Mutating a minibinder against a Bradyrhizobium AMP-binding protein

Target, AMP-binding protein from Bradyrhizobium: MTTRYCDRVHVISYAELLGRAGQLANFLAEIGVERGMRVATLAWNSRRHLELYLAVPCMSAVLHTINARLHALDIARLLAHAEDRVLFVDRSIWRTVGTEIELRNTFEAH

Starting binder: EVEEEMARLARKLARKYGGKFRVYVRIFRFPDEDDDDDDYYDDLFVLVFVPRPGKEVSPEERVRFVLDALRLLYRIFRLLDRQ

Computed backbone of the complex, before any changes:
């Protein structure tokens, strides 16, 4: 089975995707995500977003996707303003956000 | 171990803000996953950060706390990269 997304061609069965989304939804319920609660995400991988896009609405929660290209302070301002309580971070994007935070700490220590 | 350091850093952050916030990091792994070759699913980091009930928090303090929580997560990722 072949699934095509706007930024690349990637092959995964629809059944596998739904199964993984179900596992994420169970985890979200375990950590206390409730109906109407917002779940923030910070990720590059469109497959990870698709899994969350399926899981979060299935439990009647709201997905809040954050642009990973923003500076760390702007990300913090978005999270604080929205009063988000839960943030998912894919390890693969950390170099961008982490590098910006590290550079700011270095300059402030100067 | 990393999990001990994660807990230590989270407690340090909570004390910095006078216990006004709950903060911790959870790692999600797919249970029942038998595919050992699919390492892009092995770790998903979940940062939980909420004000404690009954504590008054200014908007500026909330932004500062969230930024420090992101720095905490960065330090954890660097510890994992050094293994």

All structures and binding effects described here were predicted by computation, and none was measured.

Variant 1. The binder got leucine in place of Asp42, a loop residue without steady target contact, and arginine in place of Tyr74, which lay against the target's Trp94, Gly98 and Glu102 from helix 2. It ranked lower than the starting design. Leu42 reached target Arg48 and Arg74 added a salt bridge to target Glu102, but packing lost elsewhere may have outweighed both.

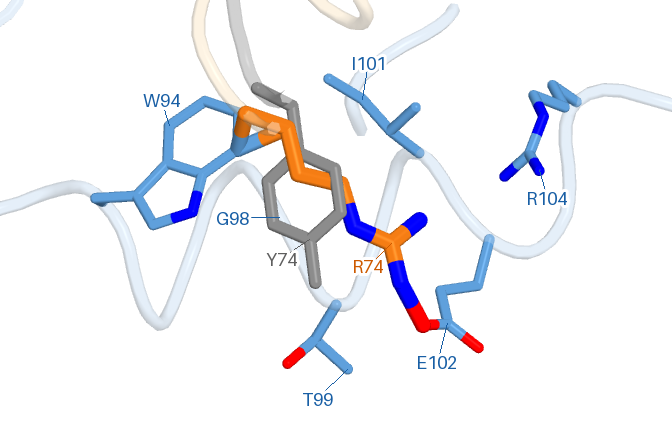
Arginine in place of Tyr74 near target Trp94, Gly98 and Glu102, with the old side chain gray, the new one orange and target residues blue. These views use one predicted model apiece and draw its polar contacts as dashes; some don't hold up in repeat predictions, and the text doesn't count them.

Variant 2. Helix 2 took leucine in place of Phe77, which rested on target Val89 and Trp94, and threonine in place of Asp81, salt-bridged to target Arg91. The modelled interaction got weaker. Leu77 met the target's Arg91, Trp94 and Arg95 but not Val89, and Thr81 lost the bridge. Either the missing ring or the missing charge could have been responsible.

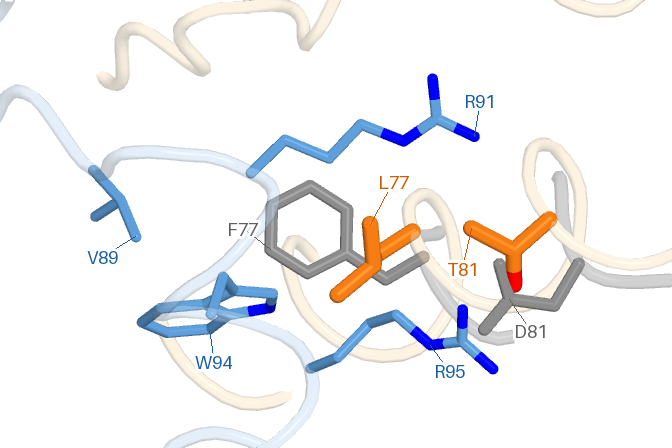
Leucine in place of Phe77 and threonine in place of Asp81, beside target Val89, Arg91, Trp94 and Arg95.

Variant 3. Strand 2 received serine in place of Val46, which touched target Phe27 and Phe88, and alanine in place of Leu47, backbone-bonded to target Leu87. The ranking hardly moved. Both smaller residues kept those contacts, as might be expected where strand pairing relies on main-chain atoms.

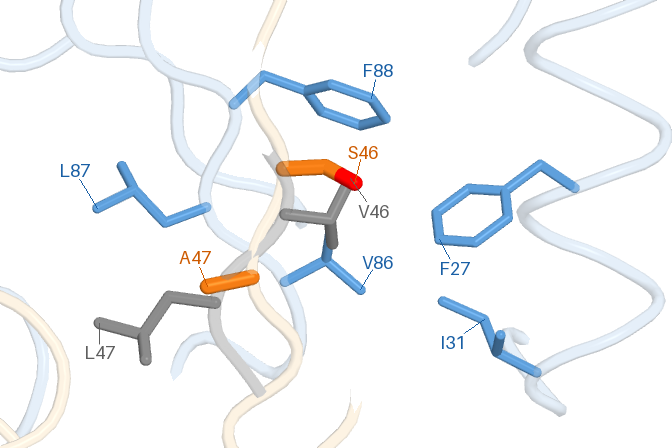
Serine in place of Val46 and alanine in place of Leu47, near target Phe27, Leu87 and Phe88.

Variant 4. This had glycine in place of Tyr40, a loop residue grazing target Arg48, and lysine in place of Tyr74, the helix residue on target Trp94, Gly98 and Glu102. It ranked about level. Gly40 stayed marginal, while Lys74 traded the ring's packing for a salt bridge to target Glu102, possibly an even exchange.

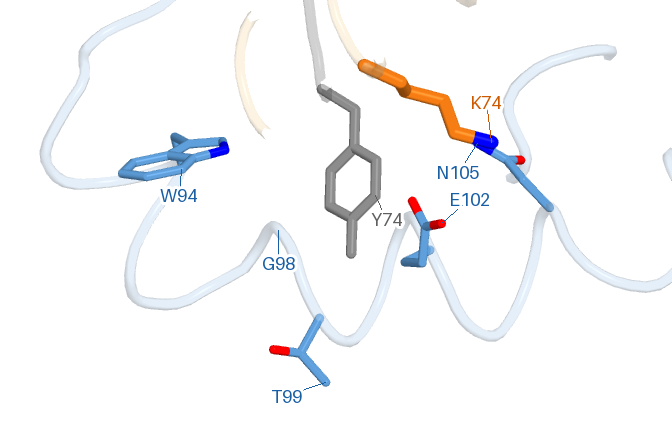
Lysine in place of Tyr74, with target Trp94, Gly98 and Glu102.

Variant 5. Strand 1 got tyrosine in place of Phe28, which touched target Gln23, Leu24 and Phe27, and strand 2 got glutamine in place of Leu44, which touched target Arg48, Phe88 and Asp90. The modelled interaction was essentially unchanged. Tyr28 contacted the target's Leu24, Phe27 and Phe88, and Gln44 hydrogen-bonded to its Asp90. Those bonds may only have repaid the cost of taking polar groups out of water.

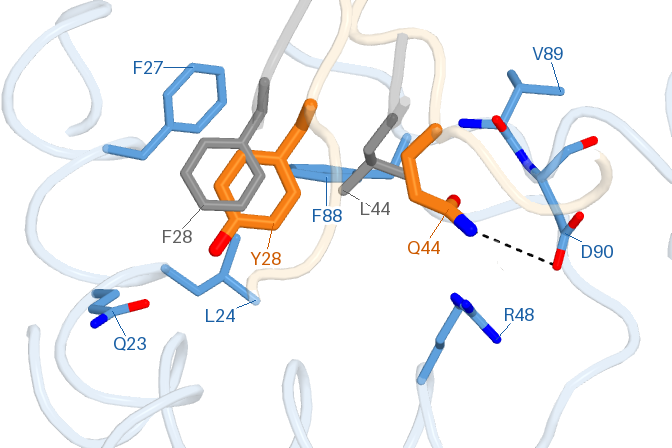
Glutamine in place of Leu44 and tyrosine in place of Phe28, among target Leu24, Phe27, Phe88 and Asp90.

Variant 6. Helix 2 carried tyrosine in place of Leu70, seated on target Ile75 and Ala76, and valine in place of Leu80, which just brushed target Arg91. The pair ranked lower. Val80 remained peripheral, and Tyr70 reached the target's Ala72, Ile75, Leu79 and Ile101. However, binder Val63, Val66 and Leu73 each lost a contact, suggesting that the bulky ring disturbed the helix's fit.

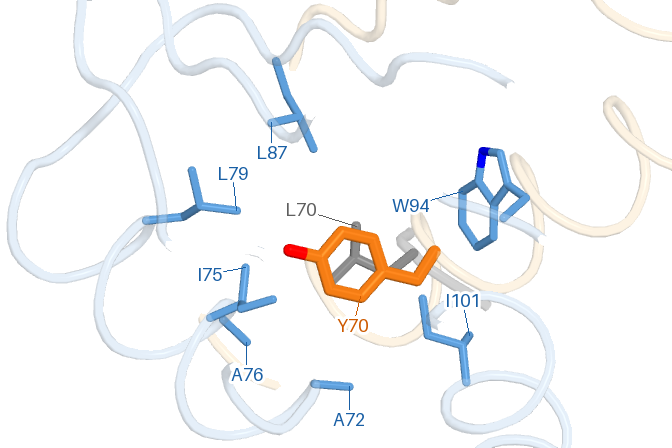
Tyrosine in place of Leu70, near target Ala72, Ile75, Ala76 and Leu79.

Variant 7. Strand 2 took alanine in place of Leu44, which lay against target Arg48, Phe88 and Asp90, and valine in place of Phe45, which touched target Arg91 and paired with the backbone of target Val89. The modelled interaction got much stronger, and this became the working design. Ala44 touched only target Phe88, and Val45 kept the backbone bond. Binder Phe28 and Phe30 now reached target Phe88 too, with Phe30 also on target Arg48. Trimming the strand probably made room for those rings, though neither mutation was tried alone.

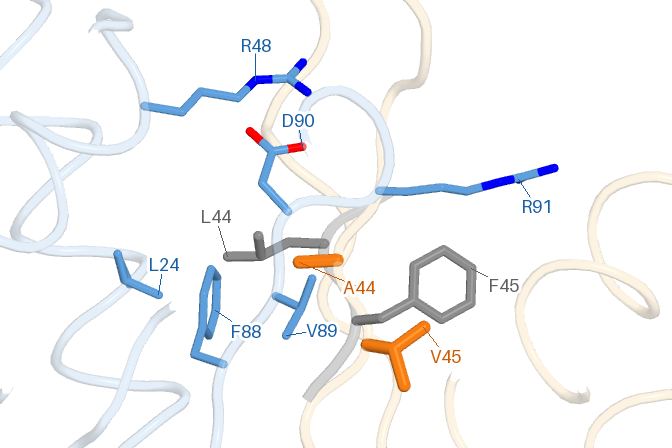
Alanine in place of Leu44 and valine in place of Phe45, along target Phe88, Val89, Asp90 and Arg91.

Variant 8. The mutations were serine in place of Val45, the strand partner of target Val89, and aspartate in place of Arg71, which now leaned on target Phe107 from helix 2. The variant ranked far below the working design. Ser45 lost the backbone bond and Asp71 had no lasting contact. Serine favors strands less than valine does, which may have loosened the pairing.

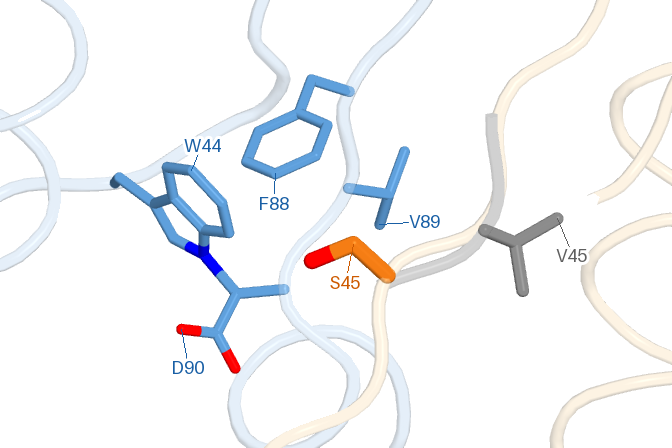
Serine in place of Val45, beside target Phe88, Val89 and Asp90.

Variant 9. This combined tyrosine in place of Phe28, on target Leu24, Phe27 and Phe88, with leucine in place of Val66, a helix 2 residue on target Ala76, Leu79 and Ala80. It ranked higher and became the working design, with both mutations added to Ala44 and Val45. Each new residue kept its predecessor's partners, while binder Leu47, Pro51 and Leu70 gained packing. Leucine suits helices and may have filled the space beside the target's alanines better. Tyr28 had brought no net gain in variant 5, but the background differed, so the credit stayed uncertain.

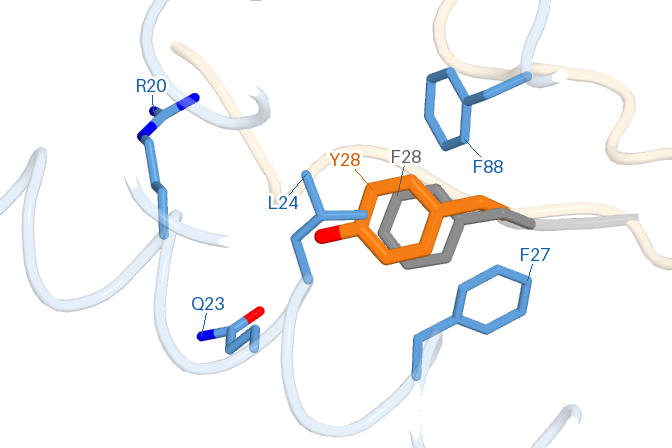
Tyrosine in place of Phe28, against target Leu24, Phe27 and Phe88.

Variant 10. The binder got proline in place of Asp34, a loop residue skimming target His10, and aspartate in place of Phe49, which covered target Asp84 through Leu87 from strand 2 and backbone-bonded to target Arg85. The modelled interaction weakened sharply. Pro34 made no steady contact, and Asp49 had only a salt bridge to target Arg85, probably a poor substitute for both packing and strand pairing.

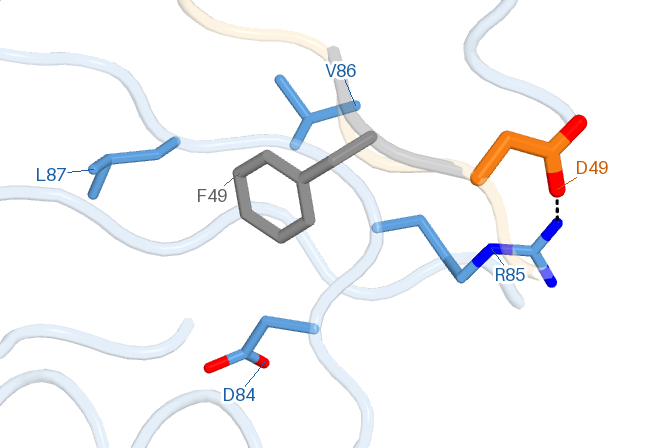
Aspartate in place of Phe49, by target Asp84, Arg85, Val86 and Leu87.

Variant 11. Next came threonine in place of Asp42, at the fringe of target Arg48, and methionine in place of Leu67, a helix 2 residue on target Ala72 and Ala76. The rank stayed about the same. Thr42 remained marginal, and Met67 kept both contacts and added target Leu73, so this patch apparently accepted either hydrophobic chain.

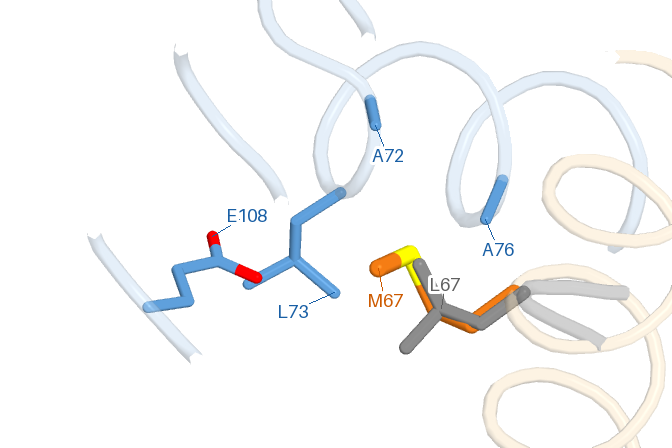
Methionine in place of Leu67, facing target Ala72, Leu73 and Ala76.

Variant 12. This had glutamate in place of Asp35, a loop residue clear of the target, and arginine in place of Tyr74, which by now touched target Trp94, Glu100 and Arg104 and hydrogen-bonded to target Glu108. Little changed in the modelled interaction. Glu35 only grazed the target, and Arg74 retained just Trp94 among the ring's partners. A new salt bridge from binder Arg78 to target Glu102 may have compensated.

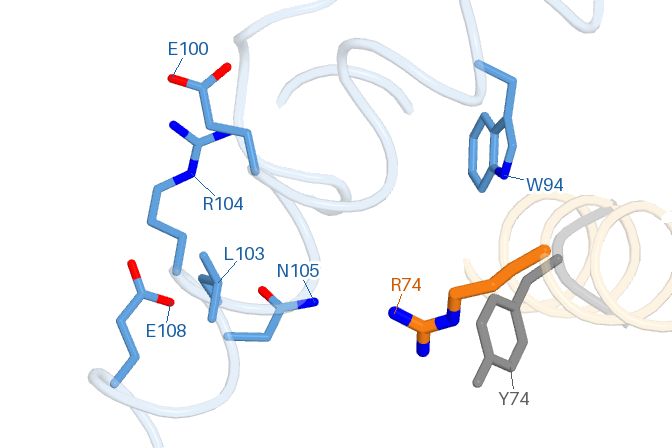
Arginine in place of Tyr74, near target Trp94, Glu100, Arg104 and Glu108.

Variant 13. The loop between the strands took tyrosine in place of Phe30, which sat on target Arg48, Phe88 and Asp90, and threonine in place of Asp32, in faint contact with target Arg20. It ranked alongside the working design. Thr32 stayed peripheral. Tyr30 kept packing on the target's Arg48 and Asp90 and hydrogen-bonded to the latter, perhaps offsetting its lost Phe88 contact.

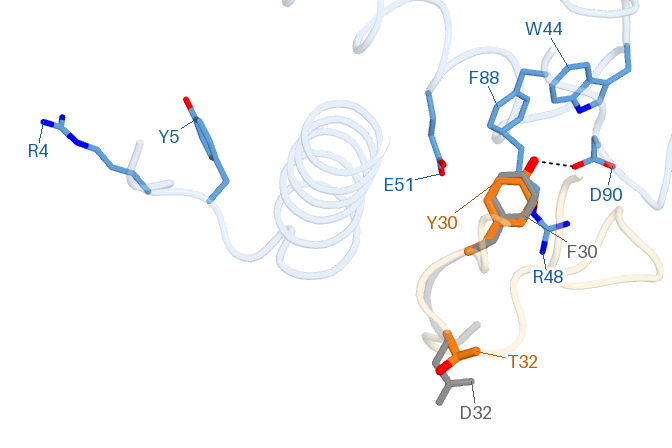
Tyrosine in place of Phe30 and threonine in place of Asp32, with target Arg48, Phe88 and Asp90.

Variant 14. The same loop received phenylalanine in place of Asp35, which had no steady partner, and phenylalanine in place of Tyr41, which lay on target Arg91 and Arg95 and hydrogen-bonded to the latter. The modelled interaction held steady. Phe35 just brushed target Arg48. Phe41 kept the packing and its backbone bonds to target Arg48 and Ser92, so the hydroxyl seemed dispensable.

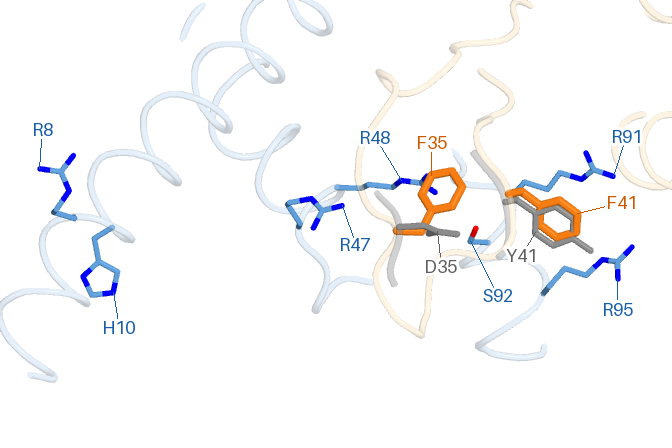
Phenylalanine in place of both Tyr41 and Asp35, near target Arg48, Arg91, Ser92 and Arg95.

Variant 15. The mutations were glutamine in place of Phe30, the loop ring on target Arg48, Phe88 and Asp90, and lysine in place of Arg62, which touched target Ala80 from helix 2. This one ranked lower. Lys62 kept its contact, while Gln30 left the target's Phe88 and Asp90 and hydrogen-bonded to its Arg20, Gln23 and Arg48. Those bonds probably could not replace aromatic packing.

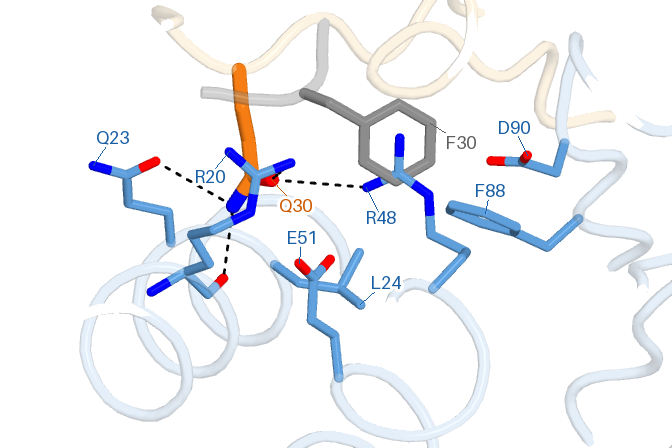
Glutamine in place of Phe30, among target Arg20, Gln23, Arg48 and Phe88.

Variant 16. This paired threonine in place of Ala44, on target Phe88, with isoleucine in place of Leu66, on target Ala76, Leu79 and Ala80. The modelled interaction became much weaker. Both kept their partners and Thr44 added target Val89, so the local contacts did not explain the drop. Side chains branching next to the backbone may have fitted poorly, and binder Phe30 and Glu33 did lose contacts.

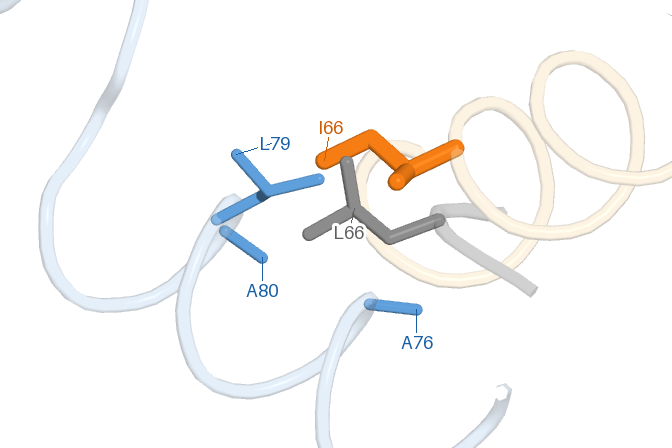
Isoleucine in place of Leu66, against target Ala76, Leu79 and Ala80.

Variant 17. The binder carried glycine in place of Asp39, a loop residue salt-bridged to target Arg47, and proline in place of Phe49, the strand residue spanning target Asp84 through Leu87. Its rank fell a long way. Gly39 lost contact, and Pro49 hardly reached the target. Proline lacks an amide hydrogen for strand pairing, and, as in variant 10, both the ring and the backbone bond to target Arg85 were gone, a likely shared cause.

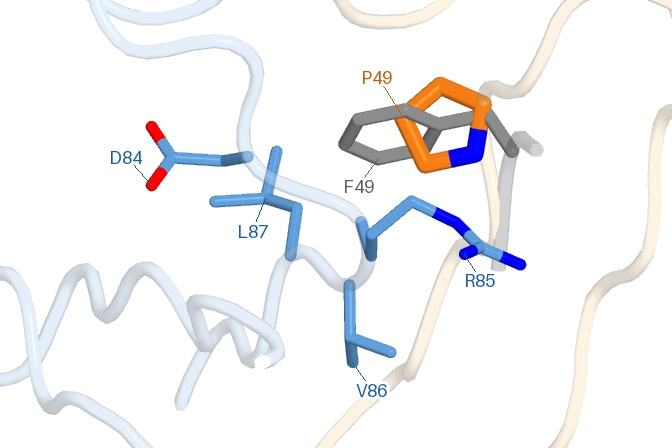
Proline in place of Phe49, beside target Asp84, Arg85, Val86 and Leu87.

Variant 18. Helix 2 took aspartate in place of Tyr74, which contacted target Trp94, Glu100, Arg104 and Glu108, and tryptophan in place of Leu80, which lay on target Arg91. The modelled interaction got weaker. Trp80 kept the old contacts, whereas Asp74 touched and hydrogen-bonded to target Trp94 alone. A short, acidic side chain probably suited the neighboring target glutamates poorly.

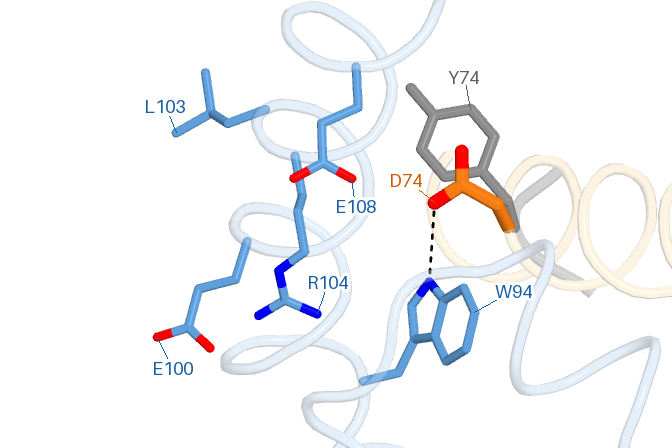
Aspartate in place of Tyr74, near target Trp94, Glu100 and Glu108.

The best design overall was variant 9, carrying Tyr28, Ala44, Val45 and Leu66. It ranked far above the start, and its interface was predicted with confidence.

Final binder: EVEEEMARLARKLARKYGGKFRVYVRIYRFPDEDDDDDDYYDDAVVLVFVPRPGKEVSPEERVRFLLDALRLLYRIFRLLDRQ

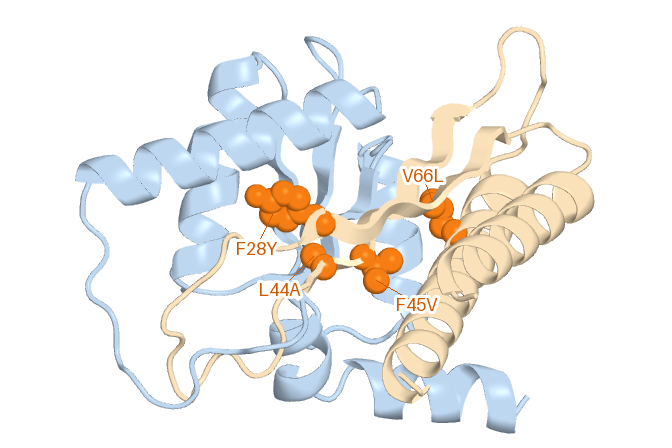
The whole final complex, with the target pale blue, the binder pale orange and side chains that differ from the start as orange spheres.

The predictions favored a binder strand paired with the target's Arg85, Leu87, Val89 and Arg91, with small alanine at binder position 44, strand-forming valine at 45 and phenylalanine at 49. Aromatic rings at binder positions 28 and 30 suited the surface around target Phe27, Arg48 and Phe88. On the binder's helix, leucines at 66 and 70 covered the target from Ala72 to Ala80, and Phe77 lay on target Val89 and Trp94. Binder Glu33, Asp39, Asp43 and Asp81 met the target's arginines, while position 67 tolerated methionine and several loop positions changed with little effect.

Because mutations came in pairs, individual blame remained an inference. Still, the predictions argued most against aspartate or proline at binder position 49, serine at 45 with aspartate at 71, and threonine at 44 with isoleucine at 66. Less strongly, they disfavored a bulky ring at 70, an acid at 74, and giving up the rings at 30 or 77.